The target is the enzyme peptide-methionine (R)-S-oxide reductase from Rhodobacterales, possibly one domain of it. The binder is a 63-residue helical miniprotein.

Target sequence: MEYRPGRRGFLTRMLLAATALPAALVGRAHARPARDFDYEYEVTRTEEEWRALLSDYEFAILRQSGTEWARSSPLWNDYRQGDFSCKGCDLQLYSSDWRVALDKGWVFFAHSLPTAVMTDIDPGNPYGLRREEGTAVVEVHCRRCGSHLGHLLVVEGQLVHCVNGTSLIFAPRTG

Starting binder sequence: QYEELAEAMLRFMERNGLEEDYEMLRAGYDSGRMTEAILEPVAEQMARENGYDSVEEMLEEVR

Folding the sequences together gives this model.
Amino acid sequence: MEYRPGRRGFLTRMLLAATALPAALVGRAHARPARDFDYEYEVTRTEEEWRALLSDYEFAILRQSGTEWARSSPLWNDYRQGDFSCKGCDLQLYSSDWRVALDKGWVFFAHSLPTAVMTDIDPGNPYGLRREEGTAVVEVHCRRCGSHLGHLLVVEGQLVHCVNGTSLIFAPRTG
Amino acid sequence: QYEELAEAMLRFMERNGLEEDYEMLRAGYDSGRMTEAILEPVAEQMARENGYDSVEEMLEEVR
Repeated sequence: MEYRPGRRGFLTRMLLAATALPAALVGRAHARPARDFDYEYEVTRTEEEWRALLSDYEFAILRQSGTEWARSSPLWNDYRQGDFSCKGCDLQLYSSDWRVALDKGWVFFAHSLPTAVMTDIDPGNPYGLRREEGTAVVEVHCRRCGSHLGHLLVVEGQLVHCVNGTSLIFAPRTG
Repeated sequence: QYEELAEAMLRFMERNGLEEDYEMLRAGYDSGRMTEAILEPVAEQMARENGYDSVEEMLEEVR
């Protein structure tokens, strides 16, 4: 049973290899698969189980990577203090402490909770962004069940998590 | 048909100067992300936000 964490391990590092330049593989074109393997989430359900849990609208967003229409979730302009968890599996994802107020119709955060989310590459242009600002965007999803949350975007000069309120359950703190 | 709904919504947005909504619907439709399960609630939300009693009433303006 090991639960004795060192506060800060001091590592003696022998630094020393004269590192050669990395081998350059010039002129070889490789077709890369879009994904090398599937990640297995801690919570998995059949499609039938997900559809029993979620409305058709929620399913389209959480499981099919849809984006809710601006202002469609009541959370977009709800600035009460509290915590946000995944609609699909109840993992806590975001805190109001990192909420960013932007009048754009979605729920914006500067940070997720540690380890709460994972990312993927979205090659589409889901928000109609200008090409020089983003032809591909970073998708964000729940680490535990893989449900789609939203994207990392620059909005009004700020890099934020742009999150579908439909993907979230809000628990207000006392007050 | 659902394509006809999306086209009518685009015409409504264009006619009423809803440029950001137009670009988002166009991009979502072109990328396959504006599915039937999303498009119908969006149409209903548009009707409410623009003061119509129904989607049909709203879309009569762009027939």

How does the starting design sit? Its helices 2 and 3 do most of the work, around the target's W69. The binder's M13, D21, M24, L25, M34, V42 and Q45 all pack against that tryptophan. Beside it, the binder's A37, I38 and P41 rest on a target helix carrying D56, Y57 and A60, while the binder's R33 forms a salt bridge with the target's D122. Poses and rankings here are a model's computed predictions; nothing was measured.

Each design below is compared with the incumbent, the best design so far.

## Four sites on helices 2 and 3

What happens if polar or charged side chains go in at four places, E23N on helix 2 and A37N + P41E + E49S on helix 3?

Predicted affinity is lower, and the incumbent stays. A37 had packed on the target's D56 and P41 on its Y57, while E23 and E49 made only marginal contacts. With the substitutions, the model finds no reliable placement. One plausible factor is P41E, which puts a charge where a nonpolar residue met an aromatic ring, but the four changes cannot be separated.

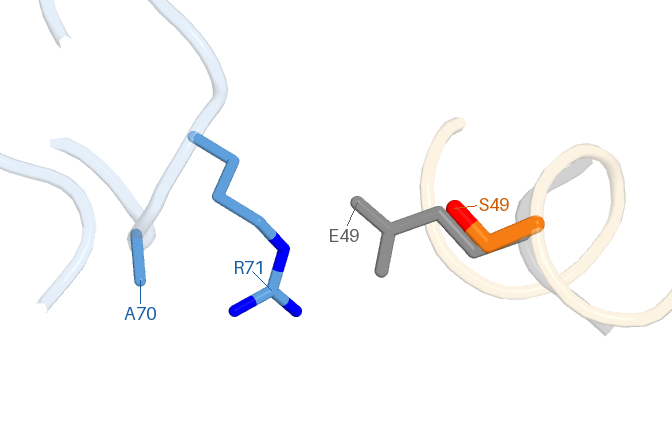
E49S near the target's A70 and R71, modelled on the earlier pose; old side chain gray, new one orange, target residues blue. These views use one predicted model apiece and draw its polar contacts as dashes; the discussion ignores those that don't recur across predictions.

## Trimming and filling

Does it help to shrink two contact residues and enlarge a third, with M24A + A27L on helix 2 and I38V on helix 3?

This design scores below the incumbent, which is kept. M24 had covered the target's T67, W69 and W106, and I38 had packed on Y57, A60 and G66; A27 only grazed the target. The new interface is not predicted with confidence. Alanine and valine are smaller than what they replace, so lost contact area is a reasonable inference, though A27L may also contribute.

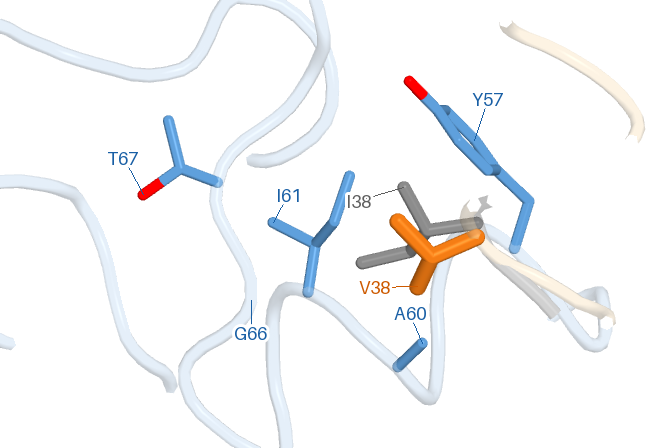
I38V beside the target's Y57, A60 and G66, modelled on the earlier pose.

## Two new phenylalanines

What do two aromatic rings do, M24F on helix 2 and P41F on helix 3, alongside E3R on helix 1 and A37S on helix 3?

The combination is predicted to be deleterious, so the incumbent is unchanged. M24 had reached the target's T67, W69 and W106, P41 had touched Y57, and A37 had met D56; E3 had no steady contact. No dependable arrangement replaces these. Phenylalanine is bulkier and stiffer than methionine, so position 24 may be a poor fit for it, but the mixture hides which change matters.

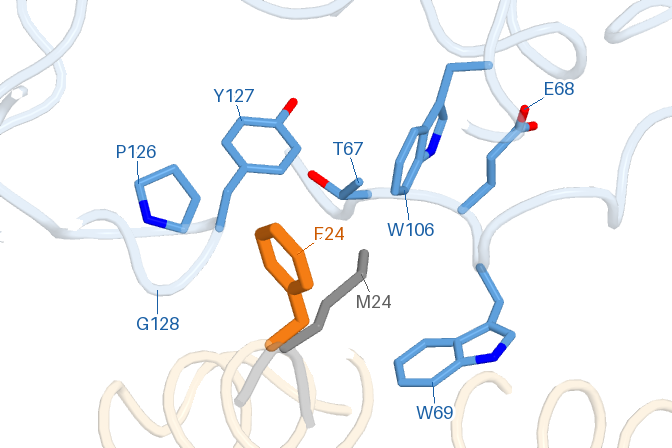
M24F near the target's T67, W69 and W106, modelled on the earlier pose.

## Three greasy swaps on helix 2

Can helix 2 gain from E23M + L25I + A27L?

Predicted affinity is lower, and the incumbent remains. L25 had packed on the target's W69, while E23 and A27 had only light contacts around G128. The model is unsure where the new side chains settle. Isoleucine is as nonpolar as leucine, so loss of greasiness at position 25 is not the answer; the contacts leave the cause open.

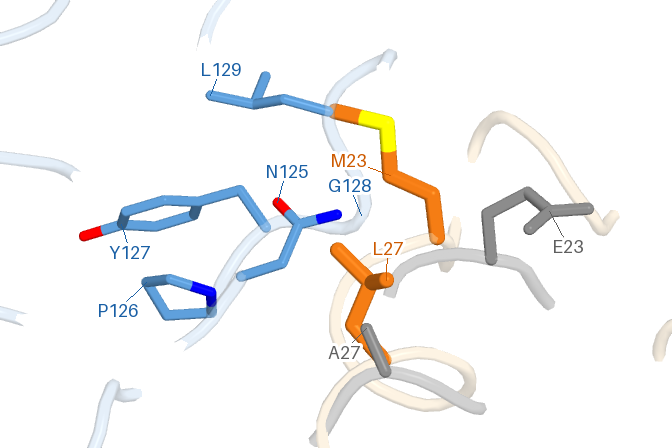
E23M + A27L near the target's N125, Y127 and G128, modelled on the earlier pose.

## The loop arginine

What if the arginine between helices 2 and 3 becomes nonpolar, R33L?

It scores below the incumbent, which stays in place. R33 had formed a salt bridge with the target's D122 and packed on P126. Leucine has no charge to offer D122, and the model no longer places the residue confidently. This is a single substitution, so the drop belongs to it, and the missing salt bridge is the likely reason.

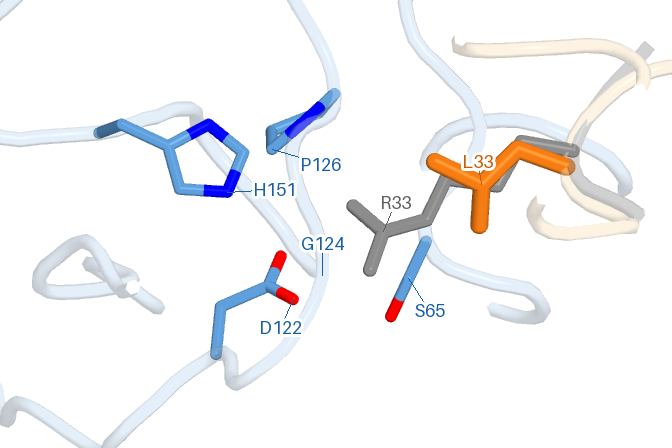
R33L near the target's D122 and P126, modelled on the earlier pose.

## Three contact residues at once

How does the interface respond to M24Q + L25F on helix 2 and P41F on helix 3?

Predicted affinity is much higher, and all three substitutions join the incumbent. Q24 still packs on the target's W69, now touches A70, and its side chain hydrogen-bonds to A70's backbone. F25 keeps the W69 contact, and F41 reaches S72 as well as Y57. T35 gains A60, while M13 loses W69. The new hydrogen bond and aromatic surface probably help, but the trio shares the credit.

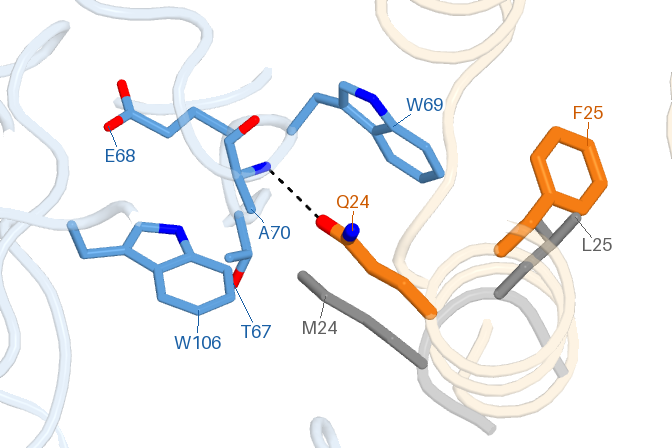
M24Q + L25F around the target's W69, A70 and W106.

## Replacing a glycine

Does position 28, near the end of helix 2, benefit from a longer polar side chain, G28Q?

Yes: it is predicted to be beneficial, and it becomes part of the incumbent. The glycine had no steady contact; Q28 lightly touches the target's T67, E68, W69 and P126, although T35 gives up A60. Glutamine also suits a helix better than flexible glycine, so the gain may come partly from a firmer binder.

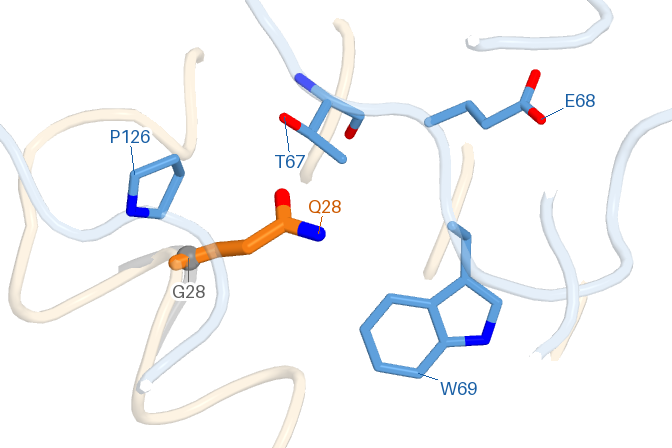
G28Q beside the target's T67, E68, W69 and P126.

## Grease at 28, changes on helix 3

Would methionine serve better at the same site, when Q28M comes with A37S + V42I?

This design scores far below the incumbent, which is retained. M28 does pack on the target's W69, but S37 loses D56 and I42 loses W69. The whole pose shifts, and Q24's hydrogen bond to A70's backbone disappears. Isoleucine is larger than valine, so crowding at position 42 is possible, though the three changes are not isolated.

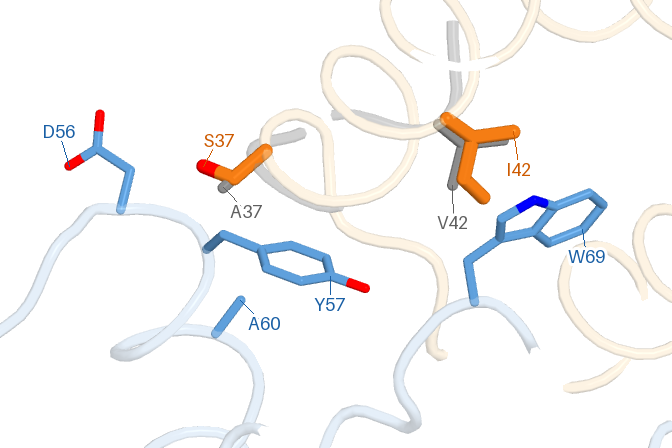
A37S + V42I near the target's D56, Y57 and W69.

## Four contact residues replaced

What follows from Q24H + F25A on helix 2, R33Q in the loop and I38W on helix 3?

Predicted affinity is much lower, and the incumbent holds. Q24 had packed on the target's W69, A70 and W106, F25 on W69, and I38 on Y57, A60 and G66, while R33 had paired with D122. None of the replacements is placed with confidence. Alanine removes a ring and glutamine removes a charge, so both losses may count, in unknown shares.

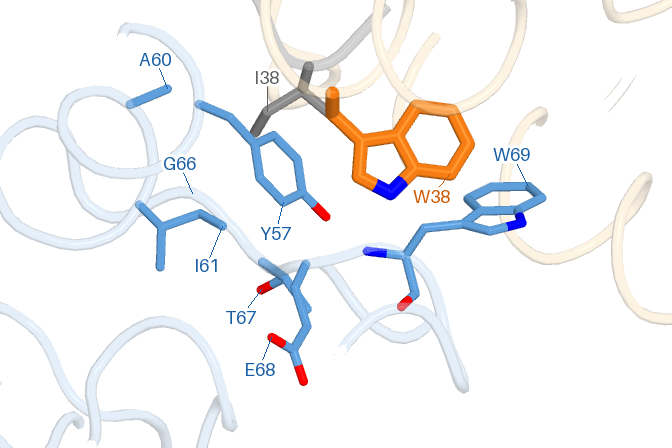
I38W near the target's Y57, A60 and G66, modelled on the earlier pose.

## Small adjustments in nonpolar sites

Can the interface tolerate F25Y on helix 2 with I38V + F41T on helix 3?

The set is predicted to be strongly deleterious, leaving the incumbent as it was. F25 had packed on the target's W69, I38 on Y57, A60 and G66, and F41 on Y57 and S72. The model loses its grip on all three. Threonine is smaller than phenylalanine and has no ring, a likely handicap beside Y57, but the other two changes could matter equally.

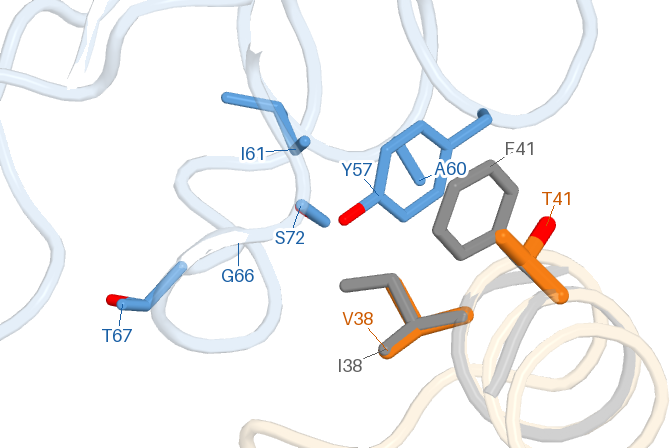
I38V + F41T near the target's Y57, A60, G66 and S72, modelled on the earlier pose.

## Same atoms, different branching

Does it matter whether position 38, on helix 3, holds isoleucine or its isomer leucine, I38L?

It does: predicted affinity is lower, and isoleucine stays in the incumbent. L38 keeps the target's Y57 but loses A60 and G66. Q24 also loses its contact and hydrogen bond with A70, while A27 gains Y127. Since size and greasiness barely change, the inference is that side-chain shape matters here.

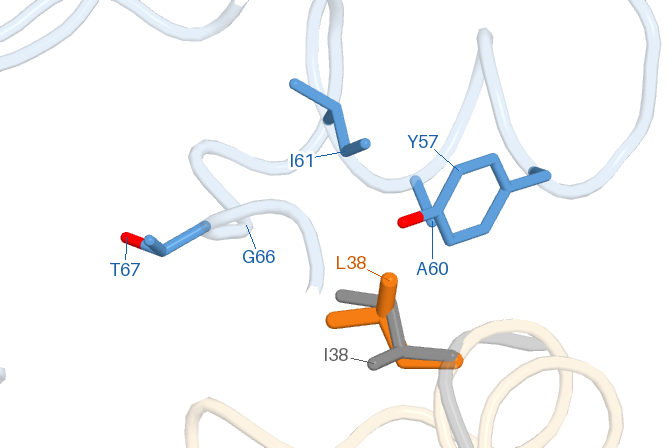
I38L beside the target's Y57, A60 and G66.

## Four changes around the tryptophan

How do D21E + A27L on helix 2 fare with V42W + M46K on helix 3?

Far below the incumbent, which is kept. W42 still packs on the target's W69 and L27 gains G128, but E21 only brushes W69 and K46 has no steady contact. The pose moves; E20 gains a salt bridge with R71, while Q24 loses A70 and F41 loses S72. Tryptophan's bulk may force some of that movement, though the bundle prevents a firm answer.

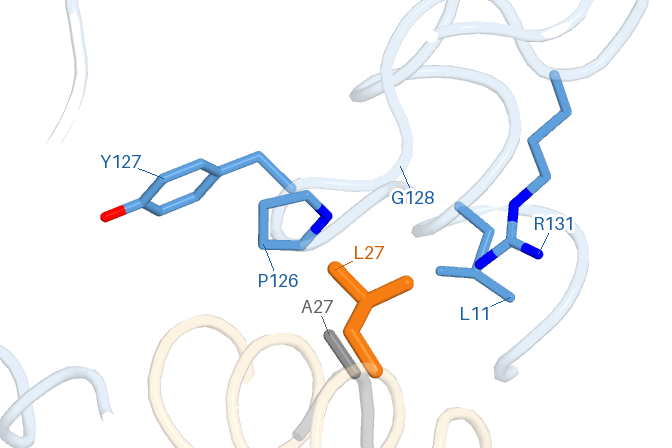
A27L near the target's P126, Y127 and G128, with the old binder laid onto the new pose.

## One hydroxyl

How much can a single small polar group matter at the end of helix 2, S31A?

A great deal, by this prediction: affinity is much lower, and serine remains in the incumbent. S31 had only light contact with the target's N125 and P126, and A31 has none that is steady. The lost hydroxyl may matter, but such slight contacts do not fully explain so large a drop.

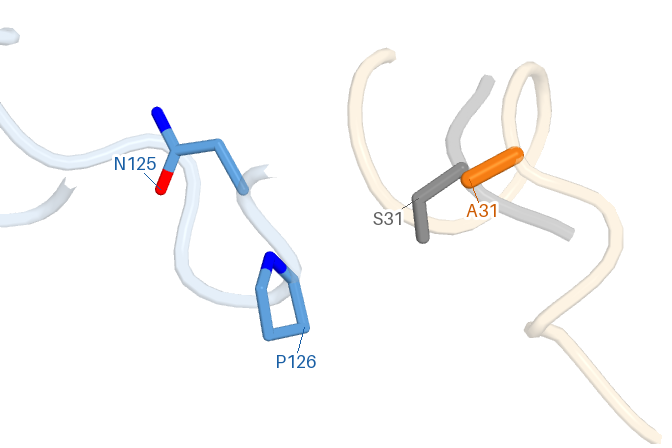
S31A near the target's N125 and P126.

## A site away from the target

Can a helix 1 residue without steady target contact still matter, A6V?

Apparently so: it is predicted to be beneficial, and valine enters the incumbent. Neither A6 nor V6 steadily touches the target, yet the side chain of Q28 gains a hydrogen bond to the backbone of T67. The larger nonpolar side chain may improve packing within the binder, an indirect effect that the contacts cannot confirm.

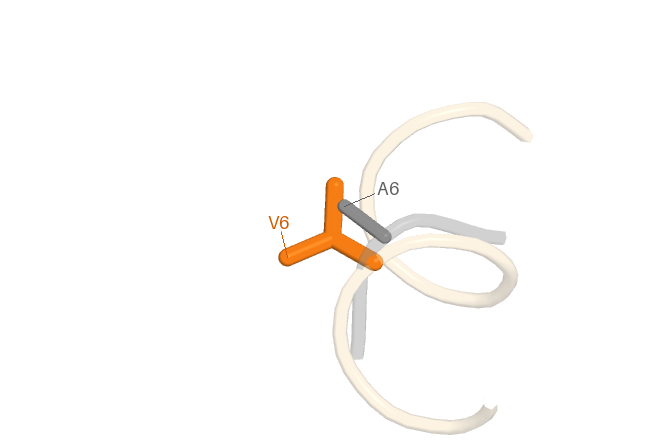
A6V on the binder, with no target residue close enough to be drawn.

## Less polar, less bulky

What if Q24V + S31V on helix 2 are joined by I38T on helix 3?

This design scores far below the incumbent, which stands. Q24 had packed on the target's W69, A70 and W106 and hydrogen-bonded to A70's backbone; S31 had packed on P126, and I38 on Y57, A60 and G66. The replacements have no trustworthy placement. Valine cannot make a side-chain hydrogen bond, so that loss probably contributes, alongside the other two changes.

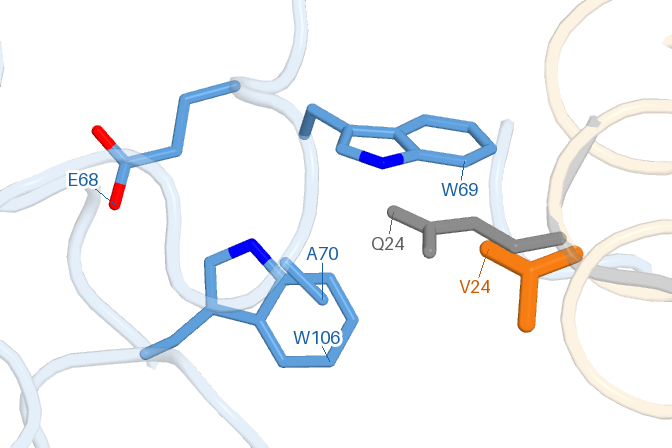
Q24V near the target's W69, A70 and W106, modelled on the earlier pose.

## A charge on helix 1

What does L5D do at another position without steady target contact?

It is predicted to be strongly deleterious, and the incumbent keeps its leucine. Neither version steadily touches the target, but the pose shifts. Contacts alone do not explain this. Swapping a nonpolar residue for a charged one may upset the binder's own packing.

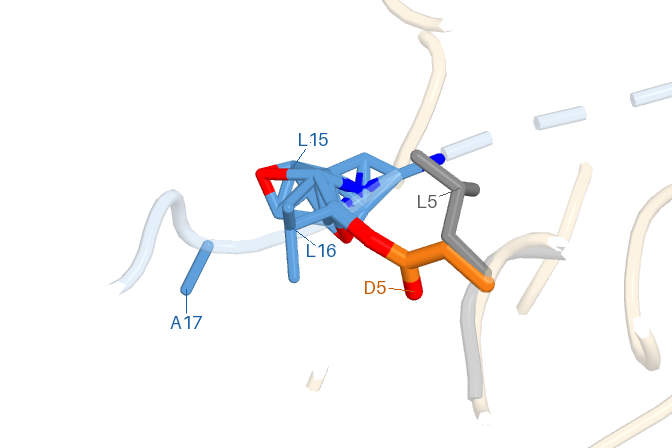
L5D with the target's L15, L16 and A17, the old binder laid onto the new pose.

## Helix 3 and beyond

What comes of A43L + Q45F + M46V on helix 3 with E56D on helix 4?

Predicted affinity is higher, and all four substitutions are carried forward. F45 keeps the target's S72 and adds W69, V46 holds the W69 contact, and M13 packs on W69 again. Positions 43 and 56 have no steady contact before or after. An added aromatic ring beside W69 is a sensible explanation, but the gain belongs to the group.

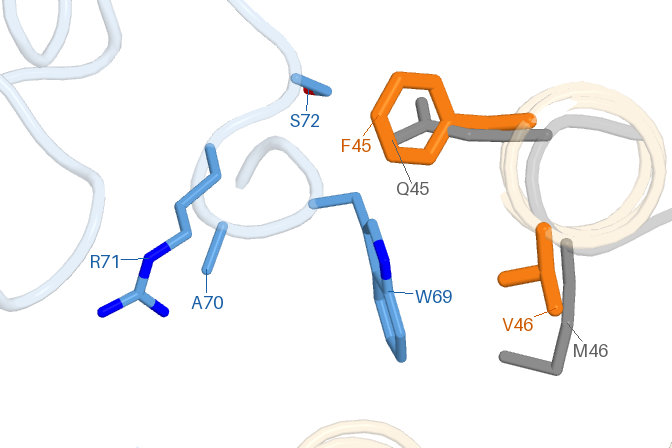
Q45F + M46V around the target's W69 and S72.

## An aromatic at position 20

Would a large ring help at the start of helix 2, E20F?

No: predicted affinity is much lower, and the incumbent keeps its glutamate. E20 had only a slight contact with the target's R71, and F20 is not placed with confidence. Phenylalanine gives up a negative charge near a positive one, a possible reason, though so weak a contact hardly accounts for the size of the drop.

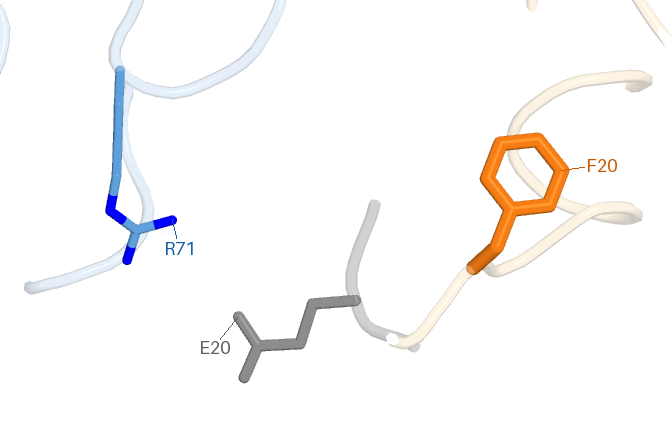
E20F near the target's R71, modelled on the earlier pose.

## The best design and what this target wants

The best design is the incumbent after E20F is rejected. It carries A6V + M24Q + L25F + G28Q + P41F + A43L + Q45F + M46V + E56D, and its predicted affinity is far higher than the starting design's.

Final binder sequence: QYEELVEAMLRFMERNGLEEDYEQFRAQYDSGRMTEAILEFVLEFVARENGYDSVDEMLEEVR

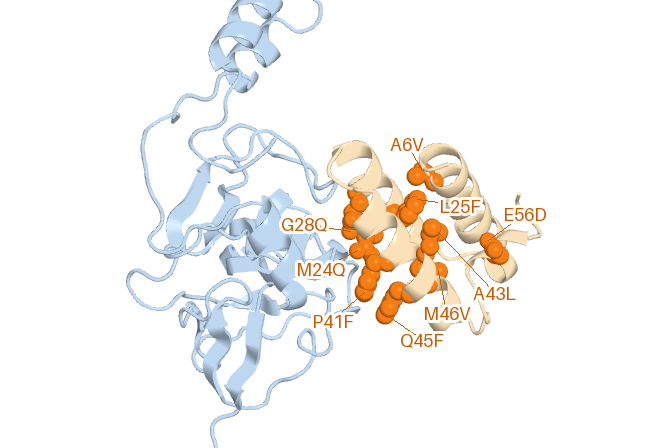
The whole final complex, target pale blue and binder pale orange, with side chains that differ from the start as orange spheres.

What do the predictions favor? First, a mostly nonpolar surface around the target's W69, built from M13, F25, V42, F45 and V46, with D21 at its edge. Phenylalanine at 25 and 45 arrived in successful groups, so neither has proven individual credit. At 25, alanine and tyrosine appear only in losing groups.

Second, polar side chains at chosen points. Q24 bonds to A70's backbone, and alanine, phenylalanine, histidine and valine there all sit in losing combinations. Q28 has firmer support, since G28Q wins alone. S31 is worth keeping, because S31A alone costs a great deal.

Third, a positive charge at 33 to meet D122: R33L loses alone. Fourth, a close fit against Y57, A60 and G66. Isoleucine is favored at 38, where even leucine loses alone. F41 belongs to one winning group but also to an earlier losing one, so its value may depend on its neighbors.

What should be avoided? The clearest warnings are a charge at 5 and an aromatic ring at 20. Replacing A37 with asparagine or serine, or V42 with isoleucine or tryptophan, occurs only in losing mixtures, so caution there is reasonable but unproven. Finally, A6V is a reminder that residues away from the interface can also shift the prediction.